Side-chain replacements in a minibinder against a bacterial acyltransferase

Target, an acyltransferase from Pseudomonadota (possibly a single domain of it): MRVGAGSRILRPWCLSVGQRSQLEHNVFIKITDDKAQLAMGKYVFIGCVSEFDVASRVSIGSNVLIAPGCFITDHSHRHLAGSFIASQGCENSPVRIGDDVWLGAHSIVLTGVSIGSGAIIGANSVVTCNVMSMTIVAGSPARVVGART

Starting binder, 94 residues: SELEEVYEEIEETVEEVENPEALEVLEEALEIMEEVLETDPEDKARLKELHRELMERMDELKEIAERDPSMVDIMMKVMRFIMVANYDKMEGIN

This is the structural model for those sequences.
């Protein structure tokens, strides 16, 4: 895998990558548990300054373009009333990104989201719900704005 | 080679492009790709410049594809050319 200058990978033994996939400059792959996994297929391009925060499992298919400044996470802090957020720990839920997906610049993918193959995530979007294959979503929160044909 | 195969696929797909703004960018991208194919892998300075030029065309294609999603397929193929070329000709160019 090609890795651009300034990029960092924590726990690289938890990362699997297909052929020709590459990270541009200053990408941060933060795998926070020895049992966690980040897997990506072939021809995955991770744009500059994008960050993965992986505590459980993130899977990415093949032919995926992740534009600069994206953030993907498979966990969130618990926020139940009656206790401080920092003291409650995290909830983990796998993130899945299919094949032939374009994740637009500065987009965020939150815990538990599945993005179907062929989907397009518009720039500056926050994806909080599953995205069907071949759909175009945008906004914060992301909503369907079209389909690929 | 894989790089030549990707180039040929792009050239064929460009024949079907109807968006005139995208055609202008793609014709420039094809010229840059042809030069990448012809450039000696030892000429790292030239390959670095060609890479930068191709990334600029890629940025222009991304902007067009945001407005015209029918351009996403050809945009992704151009990105694939860039990735394969980076492995085959541009190793150590960062």
């Amino acid at each position: 895998m090609r890795v651009g200058a300034g990029s960092r990978i924590l726990r690289p033994w938890c990362l699997s990558v297909g052929q020709r996939s590459q990270l541009e400059h200053n990408v941060f792959i933060k795998i926070t548990d020895d049992k966690a996994q980040l897997a990506m297929g072939k021809y995955v391009f991770i744009g500059c300054v994008s960050e993965f925060d992986v505590a459980s499992r993130v899977s990415i298919g093949s032919n995926v373009l992740i534009a600069p400044g994206c953030f993907i996470t498979d966990h969130s802090h618990r926020h139940l009333a009656g206790s401080f957020i920092a003291s409650q720990g995290c909830e983990n839920s796998p993130v899945r990104i299919g094949d032939d997906v374009w994740l637009g610049a500065h987009s965020i993918v939150l815990t538990g989201v599945s993005i179907g193959s062929g989907a397009i995530i518009g720039a500056n979007s926050v994806v909080t719900c599953n995205v069907m294959s071949m759909t175009i979503v945008a906004g914060s929160p992301a909503r369907v704005v079209g389909a690929r044909t | 080679s894989e790089l030549e195969e990707v180039y040929e696929e792009i050239e064929e797909t460009v024949e079907e492009v109807e968006n005139p703004e995208a055609l202008e960018v793609l014709e420039e991208a094809l010229e840059i790709m042809e030069e990448v194919l012809e450039t000696d892998p030892e000429d790292k300075a030239r390959l670095k410049e060609l890479h930068r030029e191709l990334m600029e065309r890629m940025d222009e294609l991304k902007e067009i594809a945001e407005r015209d999603p029918s351009m996403v397929d050809i945009m992704m193929k151009v990105m694939r050319f860039i990735m394969v070329a980076n492995y085959d000709k541009m190793e150590g160019i960062n």

The target site has a largely nonpolar stretch of strand residues, including Phe45, Val64, Leu65, Trp102 and Ile136. Nearby loops contribute Ile120 and the more polar Arg2, Arg20, Gln22, Tyr43 and Arg148. The binder meets this surface mainly with helices 3 and 4.

All structures and outcomes here come from computation, and none was measured at the bench. Each mutant is built on the running best, initially the starting binder, and compared with it. Replacements are always in the binder.

Mutant 1. Q: In helix 4, Met76 packs against the target's Val64 and Leu65, and Asp88 forms a salt bridge with its Arg20. Is p.Met76Phe/p.Asp88Val predicted to enhance affinity, reduce it or leave it unchanged?
A: To reduce it greatly, and the pair is discarded. The complex cannot be modelled reliably, so the new contacts are unknown. A rigid ring may fit poorly at 76 and valine cannot form the salt bridge, but the two effects cannot be separated.

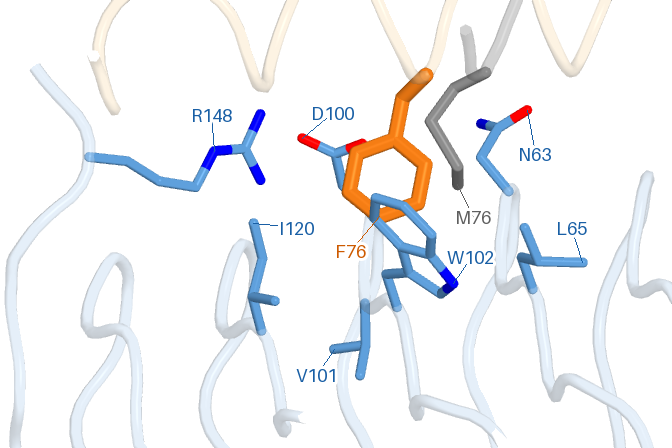
Close-up of p.Met76Phe near the target's Leu65, Val101 and Trp102, with the old side chain gray, the new one orange and target residues blue. Throughout, dashed lines are the polar contacts of just the one model drawn; the discussion ignores those that don't recur across predictions.

Mutant 2. Q: Glu2 in helix 1 pairs with the target's Arg20 and hydrogen-bonds to its Tyr43. Tyr87 in helix 4 lies against the target's Arg2 and Arg20 and hydrogen-bonds to the backbone of Arg2 and Ser21. Following p.Glu2Val/p.Tyr87Ile, how does predicted binding compare with the running best?
A: It is far worse, so neither replacement stays. No dependable pose emerges. Losing the acid, the aromatic ring or both could be responsible.

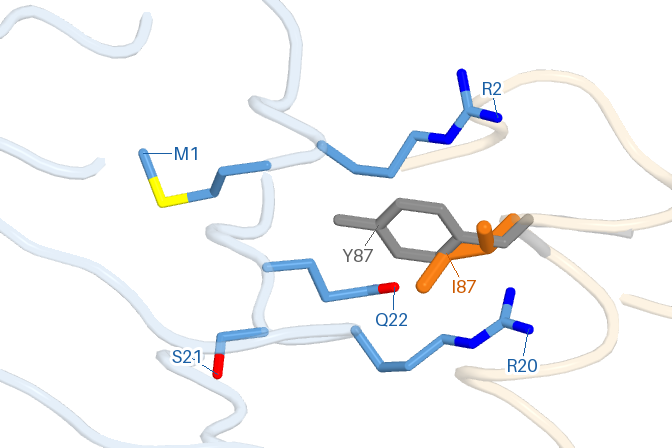
p.Tyr87Ile laid onto the earlier design's pose, with the target's Arg2, Arg20 and Ser21.

Mutant 3. Q: Glu91, in the loop after helix 4, rests on the target's Arg2 and forms a salt bridge with it. Would dropping p.Glu91Pro from the panel mean missing a better binder?
A: No, predicted binding declines sharply, and the binder's placement becomes uncertain. Proline removes the charge and restricts the backbone, either of which may matter in this particular design. Glu91 stays.

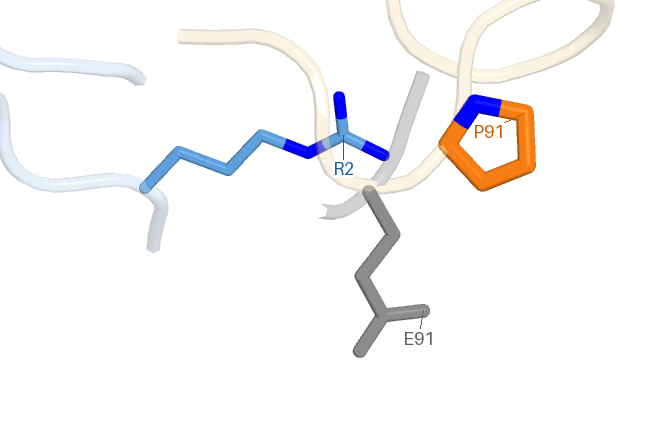
p.Glu91Pro beside the target's Arg2.

Mutant 4. Q: Ala65 in helix 3 sits against the target's Trp102. Would p.Ala65Tyr be expected to bind less well than the running best?
A: Yes, much less well, and alanine is retained. There is no trustworthy pose, but a space that suits a methyl group probably has no room for a phenol ring.

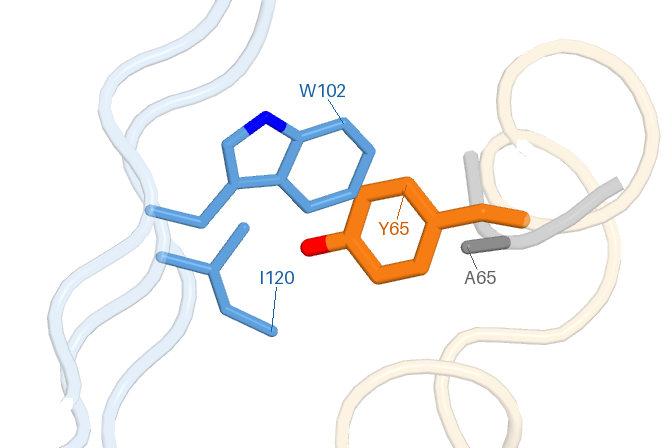
p.Ala65Tyr laid onto the earlier design's pose, with the target's Trp102 and Ile120.

Mutant 5. Q: In helix 4, Met75 touches the target's Trp102, and Asn86 hydrogen-bonds to its Gln22. In which direction does p.Met75Phe/p.Asn86Glu push predicted binding?
A: Steeply downward, so both are set aside. The model does not settle on an arrangement. Phenylalanine may fit the tryptophan less well than flexible methionine, or the longer, charged glutamate may spoil the hydrogen bond.

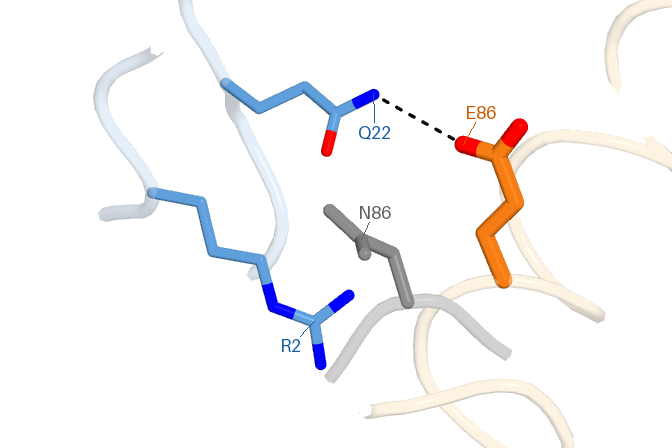
p.Asn86Glu with the target's Arg2 and Gln22.

Mutant 6. Q: Glu66 in helix 3 lies against the target's Trp102, and Arg80 in helix 4 against its Tyr43. How would you categorise the predicted effect of p.Glu66Trp/p.Arg80Phe on affinity?
A: Strongly affinity-reducing, and the running best stands. No reliable complex is obtained. Both replacements swap a flexible chain for a bulky ring, so crowding at either site is plausible.

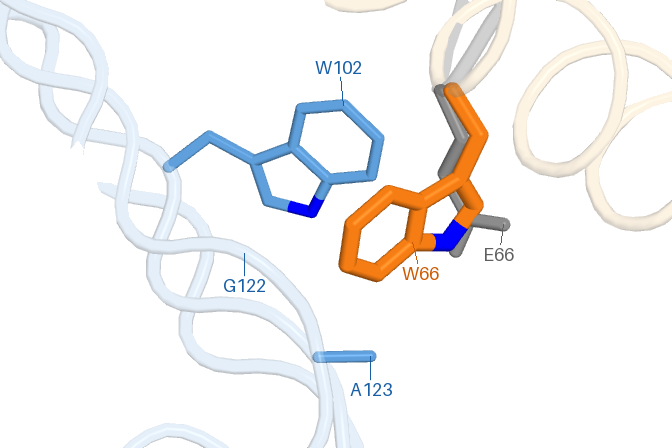
p.Glu66Trp laid onto the earlier design's pose, with the target's Trp102, Gly122 and Ala123.

Mutant 7. Q: Met76 rests on the target's Val64 and Leu65. After p.Met76Leu, how does the binder compare with the running best?
A: It is predicted to bind worse, though the loss is smaller than in the preceding mutants. Its pose is uncertain, and methionine stays. Leucine is similarly nonpolar but branched, which suggests that shape matters here.

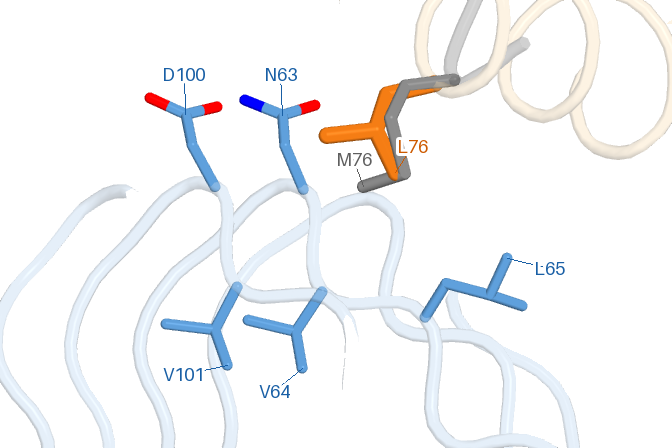
p.Met76Leu with the target's Val64, Leu65 and Val101.

Mutant 8. Q: Val72 in helix 4 contacts the target's Trp102 and Ile120. Would skipping p.Val72Trp mean overlooking a better binder?
A: No, computed binding falls a long way, and valine is kept. The binder cannot be placed with confidence. An indole is probably too large for the space beside these target side chains.

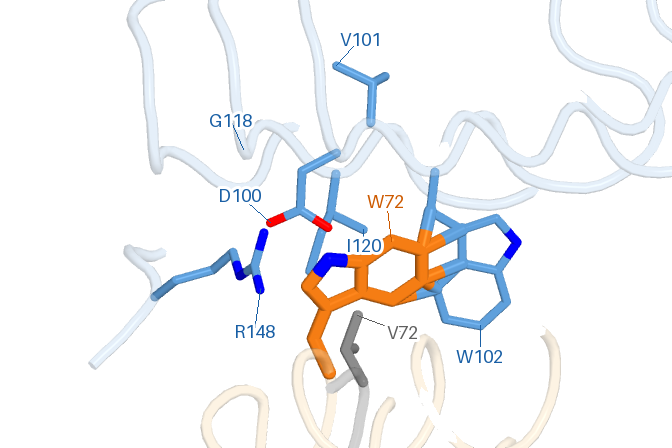
p.Val72Trp among the target's Trp102, Ile120 and Arg148.

Mutant 9. Q: Would p.Met76Gly, which removes the side chain touching the target's Val64 and Leu65, bind less well in the model?
A: Yes, far less well, with no credible pose, and it is rejected. Glycine likely leaves a gap over the nonpolar patch and may also loosen helix 4.

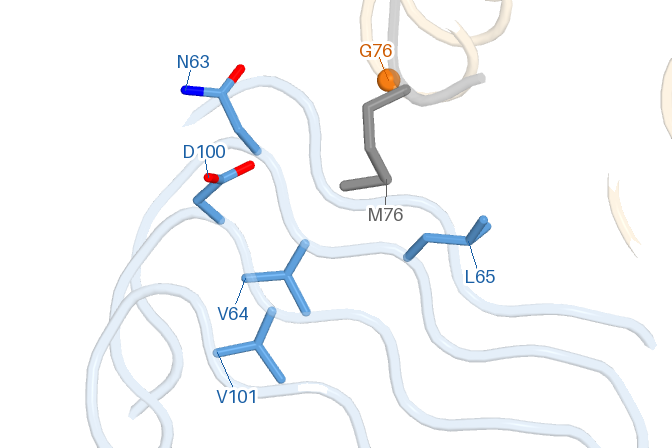
p.Met76Gly laid onto the earlier design's pose, with the target's Val64 and Leu65.

Mutant 10. Q: p.Met76Gln puts an amide on the chain that meets the target's Val64 and Leu65. Which way does predicted binding move?
A: Far downward, so the starting binder remains the running best. The pose is again unresolved. Glutamine is about as long as methionine but polar, so the series suggests that this spot needs both an unbranched shape and nonpolar character.

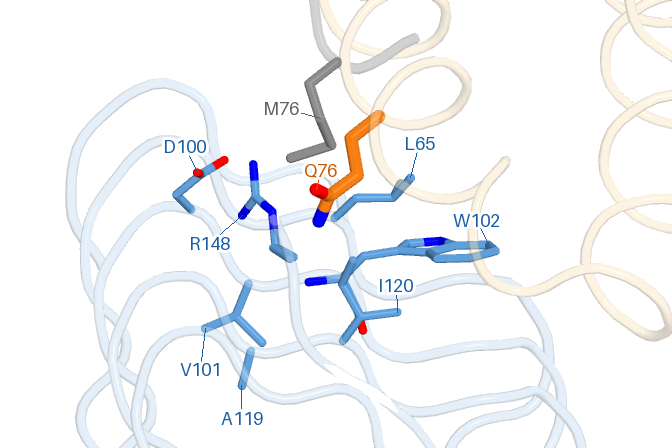
p.Met76Gln near the target's Leu65, Val101 and Trp102.

Mutant 11. Q: Tyr87 lies against the target's Arg2 and Arg20 and hydrogen-bonds to the backbone of Arg2 and Ser21. Is p.Tyr87Phe predicted to be affinity-enhancing, affinity-reducing or neutral?
A: Affinity-enhancing, and it becomes the running best. Phe87 loses the hydrogen bonds but still lies against both arginines, and now touches the target's Met1. The ring seems to be what counts, while the hydroxyl's bonds may not repay the cost of taking it out of water.

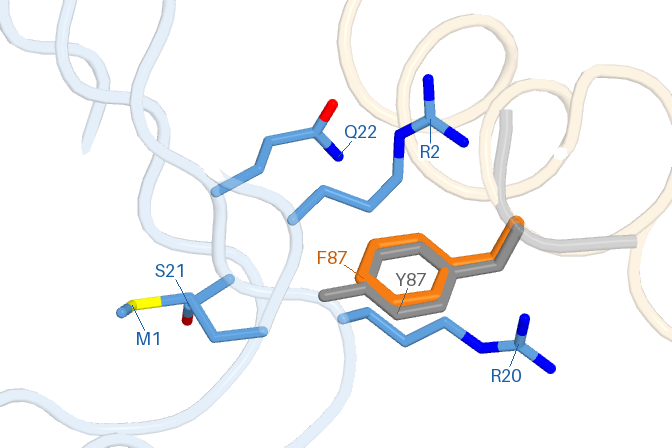
p.Tyr87Phe with the target's Met1, Arg2, Arg20 and Ser21.

Mutant 12. Q: Met75 packs against the target's Trp102, and Asp88 pairs with its Arg20. Following p.Met75Val/p.Asp88Gln, how does modelled binding compare with the running best?
A: It is much worse, and the pair is not carried forward. No convincing pose is found. Valine has less reach and glutamine lacks the negative charge, but neither is tested alone.

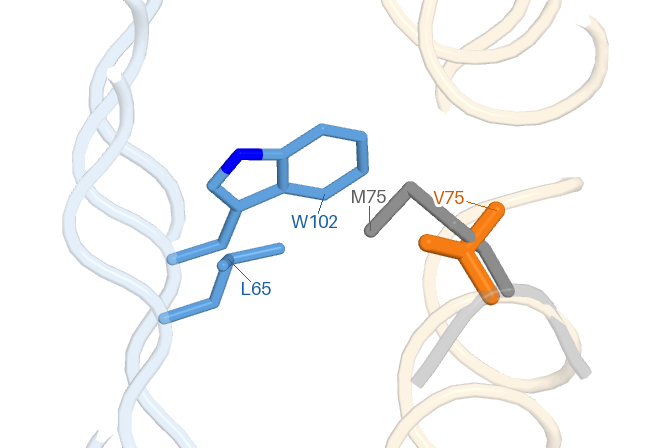
p.Met75Val with the target's Leu65 and Trp102.

Mutant 13. Q: Glu66 lies against the target's Trp102, while Glu91 now only grazes its Arg2. Would leaving out p.Glu66Met/p.Glu91Pro mean missing a better binder?
A: Yes, it is predicted to bind better, and both replacements join Phe87 in the running best. Met66 keeps the tryptophan contact, and Pro91 just brushes Arg2. A flexible nonpolar chain may suit the indole better than an acid does, though neither replacement can be credited alone. Proline's cost in mutant 3 may be absent because Glu91 no longer has a salt bridge to lose, or Met66 may outweigh it.

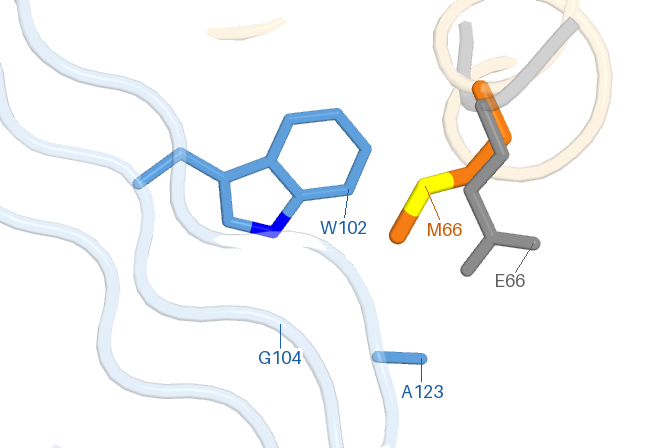
p.Glu66Met with the target's Trp102, Gly104 and Ala123.

Mutant 14. Q: Phe87 rests against the target's Arg2 and Arg20. Would p.Phe87Lys be expected to bind less well than the running best?
A: Yes, by a wide margin, so phenylalanine stays. The pose is unreliable. Lysine gives up the ring and brings a positive charge toward the arginines, which probably repel it.

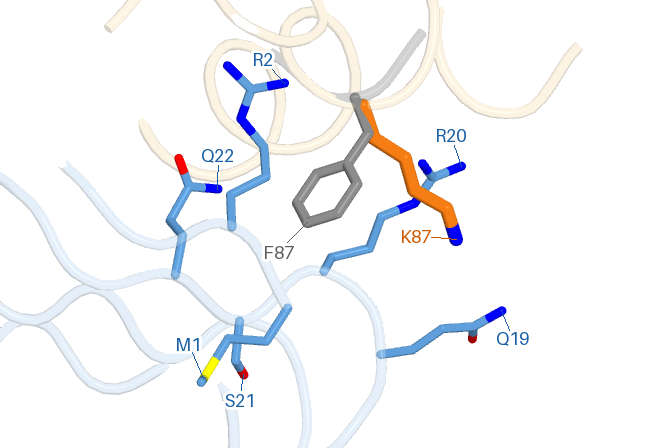
p.Phe87Lys laid onto the earlier design's pose, with the target's Arg2, Arg20 and Gln22.

Mutant 15. Q: Lys62 in helix 3 packs against the target's Trp102. In which direction does p.Lys62Gln push predicted binding?
A: Upward, and it is kept. Gln62 touches the same tryptophan, so the contacts do not explain the gain. A neutral side chain may be easier to accommodate beside this nonpolar surface.

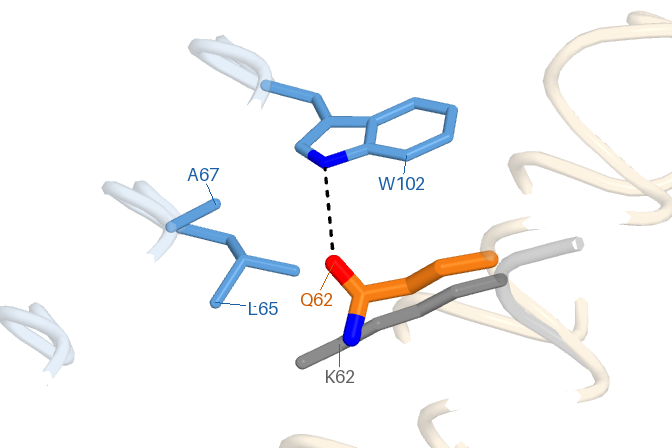
p.Lys62Gln with the target's Leu65, Ala67 and Trp102.

The overall best is mutant 15, carrying p.Lys62Gln/p.Glu66Met/p.Tyr87Phe/p.Glu91Pro. Its interface is modelled with confidence, and it is predicted to bind far better than the starting binder.

Final sequence: SELEEVYEEIEETVEEVENPEALEVLEEALEIMEEVLETDPEDKARLKELHRELMERMDELQEIAMRDPSMVDIMMKVMRFIMVANFDKMPGIN

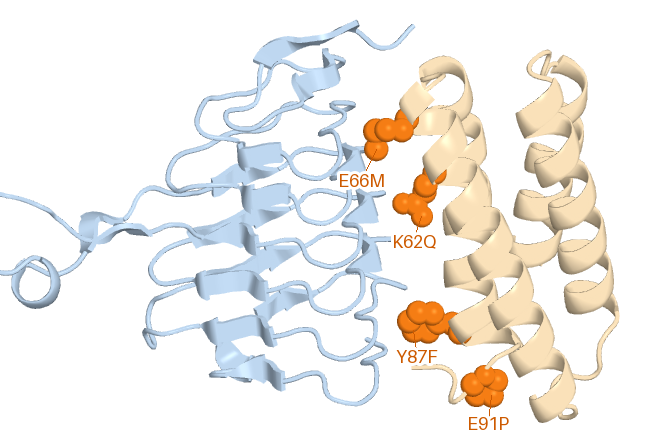
The whole final complex, with the target pale blue, the binder pale orange and side chains that differ from the start shown as orange spheres.

The predictions favor surrounding the target's Trp102 with compact or flexible, uncharged side chains: the binder's Gln62, Ala65, Met66, Val72 and Met75. Along helix 4, Met76 covers the target's Val64 and Leu65 and does better than every alternative tried. Met79 and Met83 extend the packing over the target's Phe45, although they are never varied.

Beside the target's Arg2 and Arg20, the predictions favor an aromatic ring at binder position 87, with phenylalanine ahead of tyrosine. The final model also keeps the binder's Glu2 and Asp88 paired with the target's Arg20, Asp73 with Arg148, and Asn86 with Gln22. The separate worth of these polar contacts is untested.

The predictions argue against large rings at binder positions 65 and 72, a branched, polar or missing side chain at 76, and lysine at 87. Proline at 91 appears acceptable only in context, here alongside Met66 and Phe87.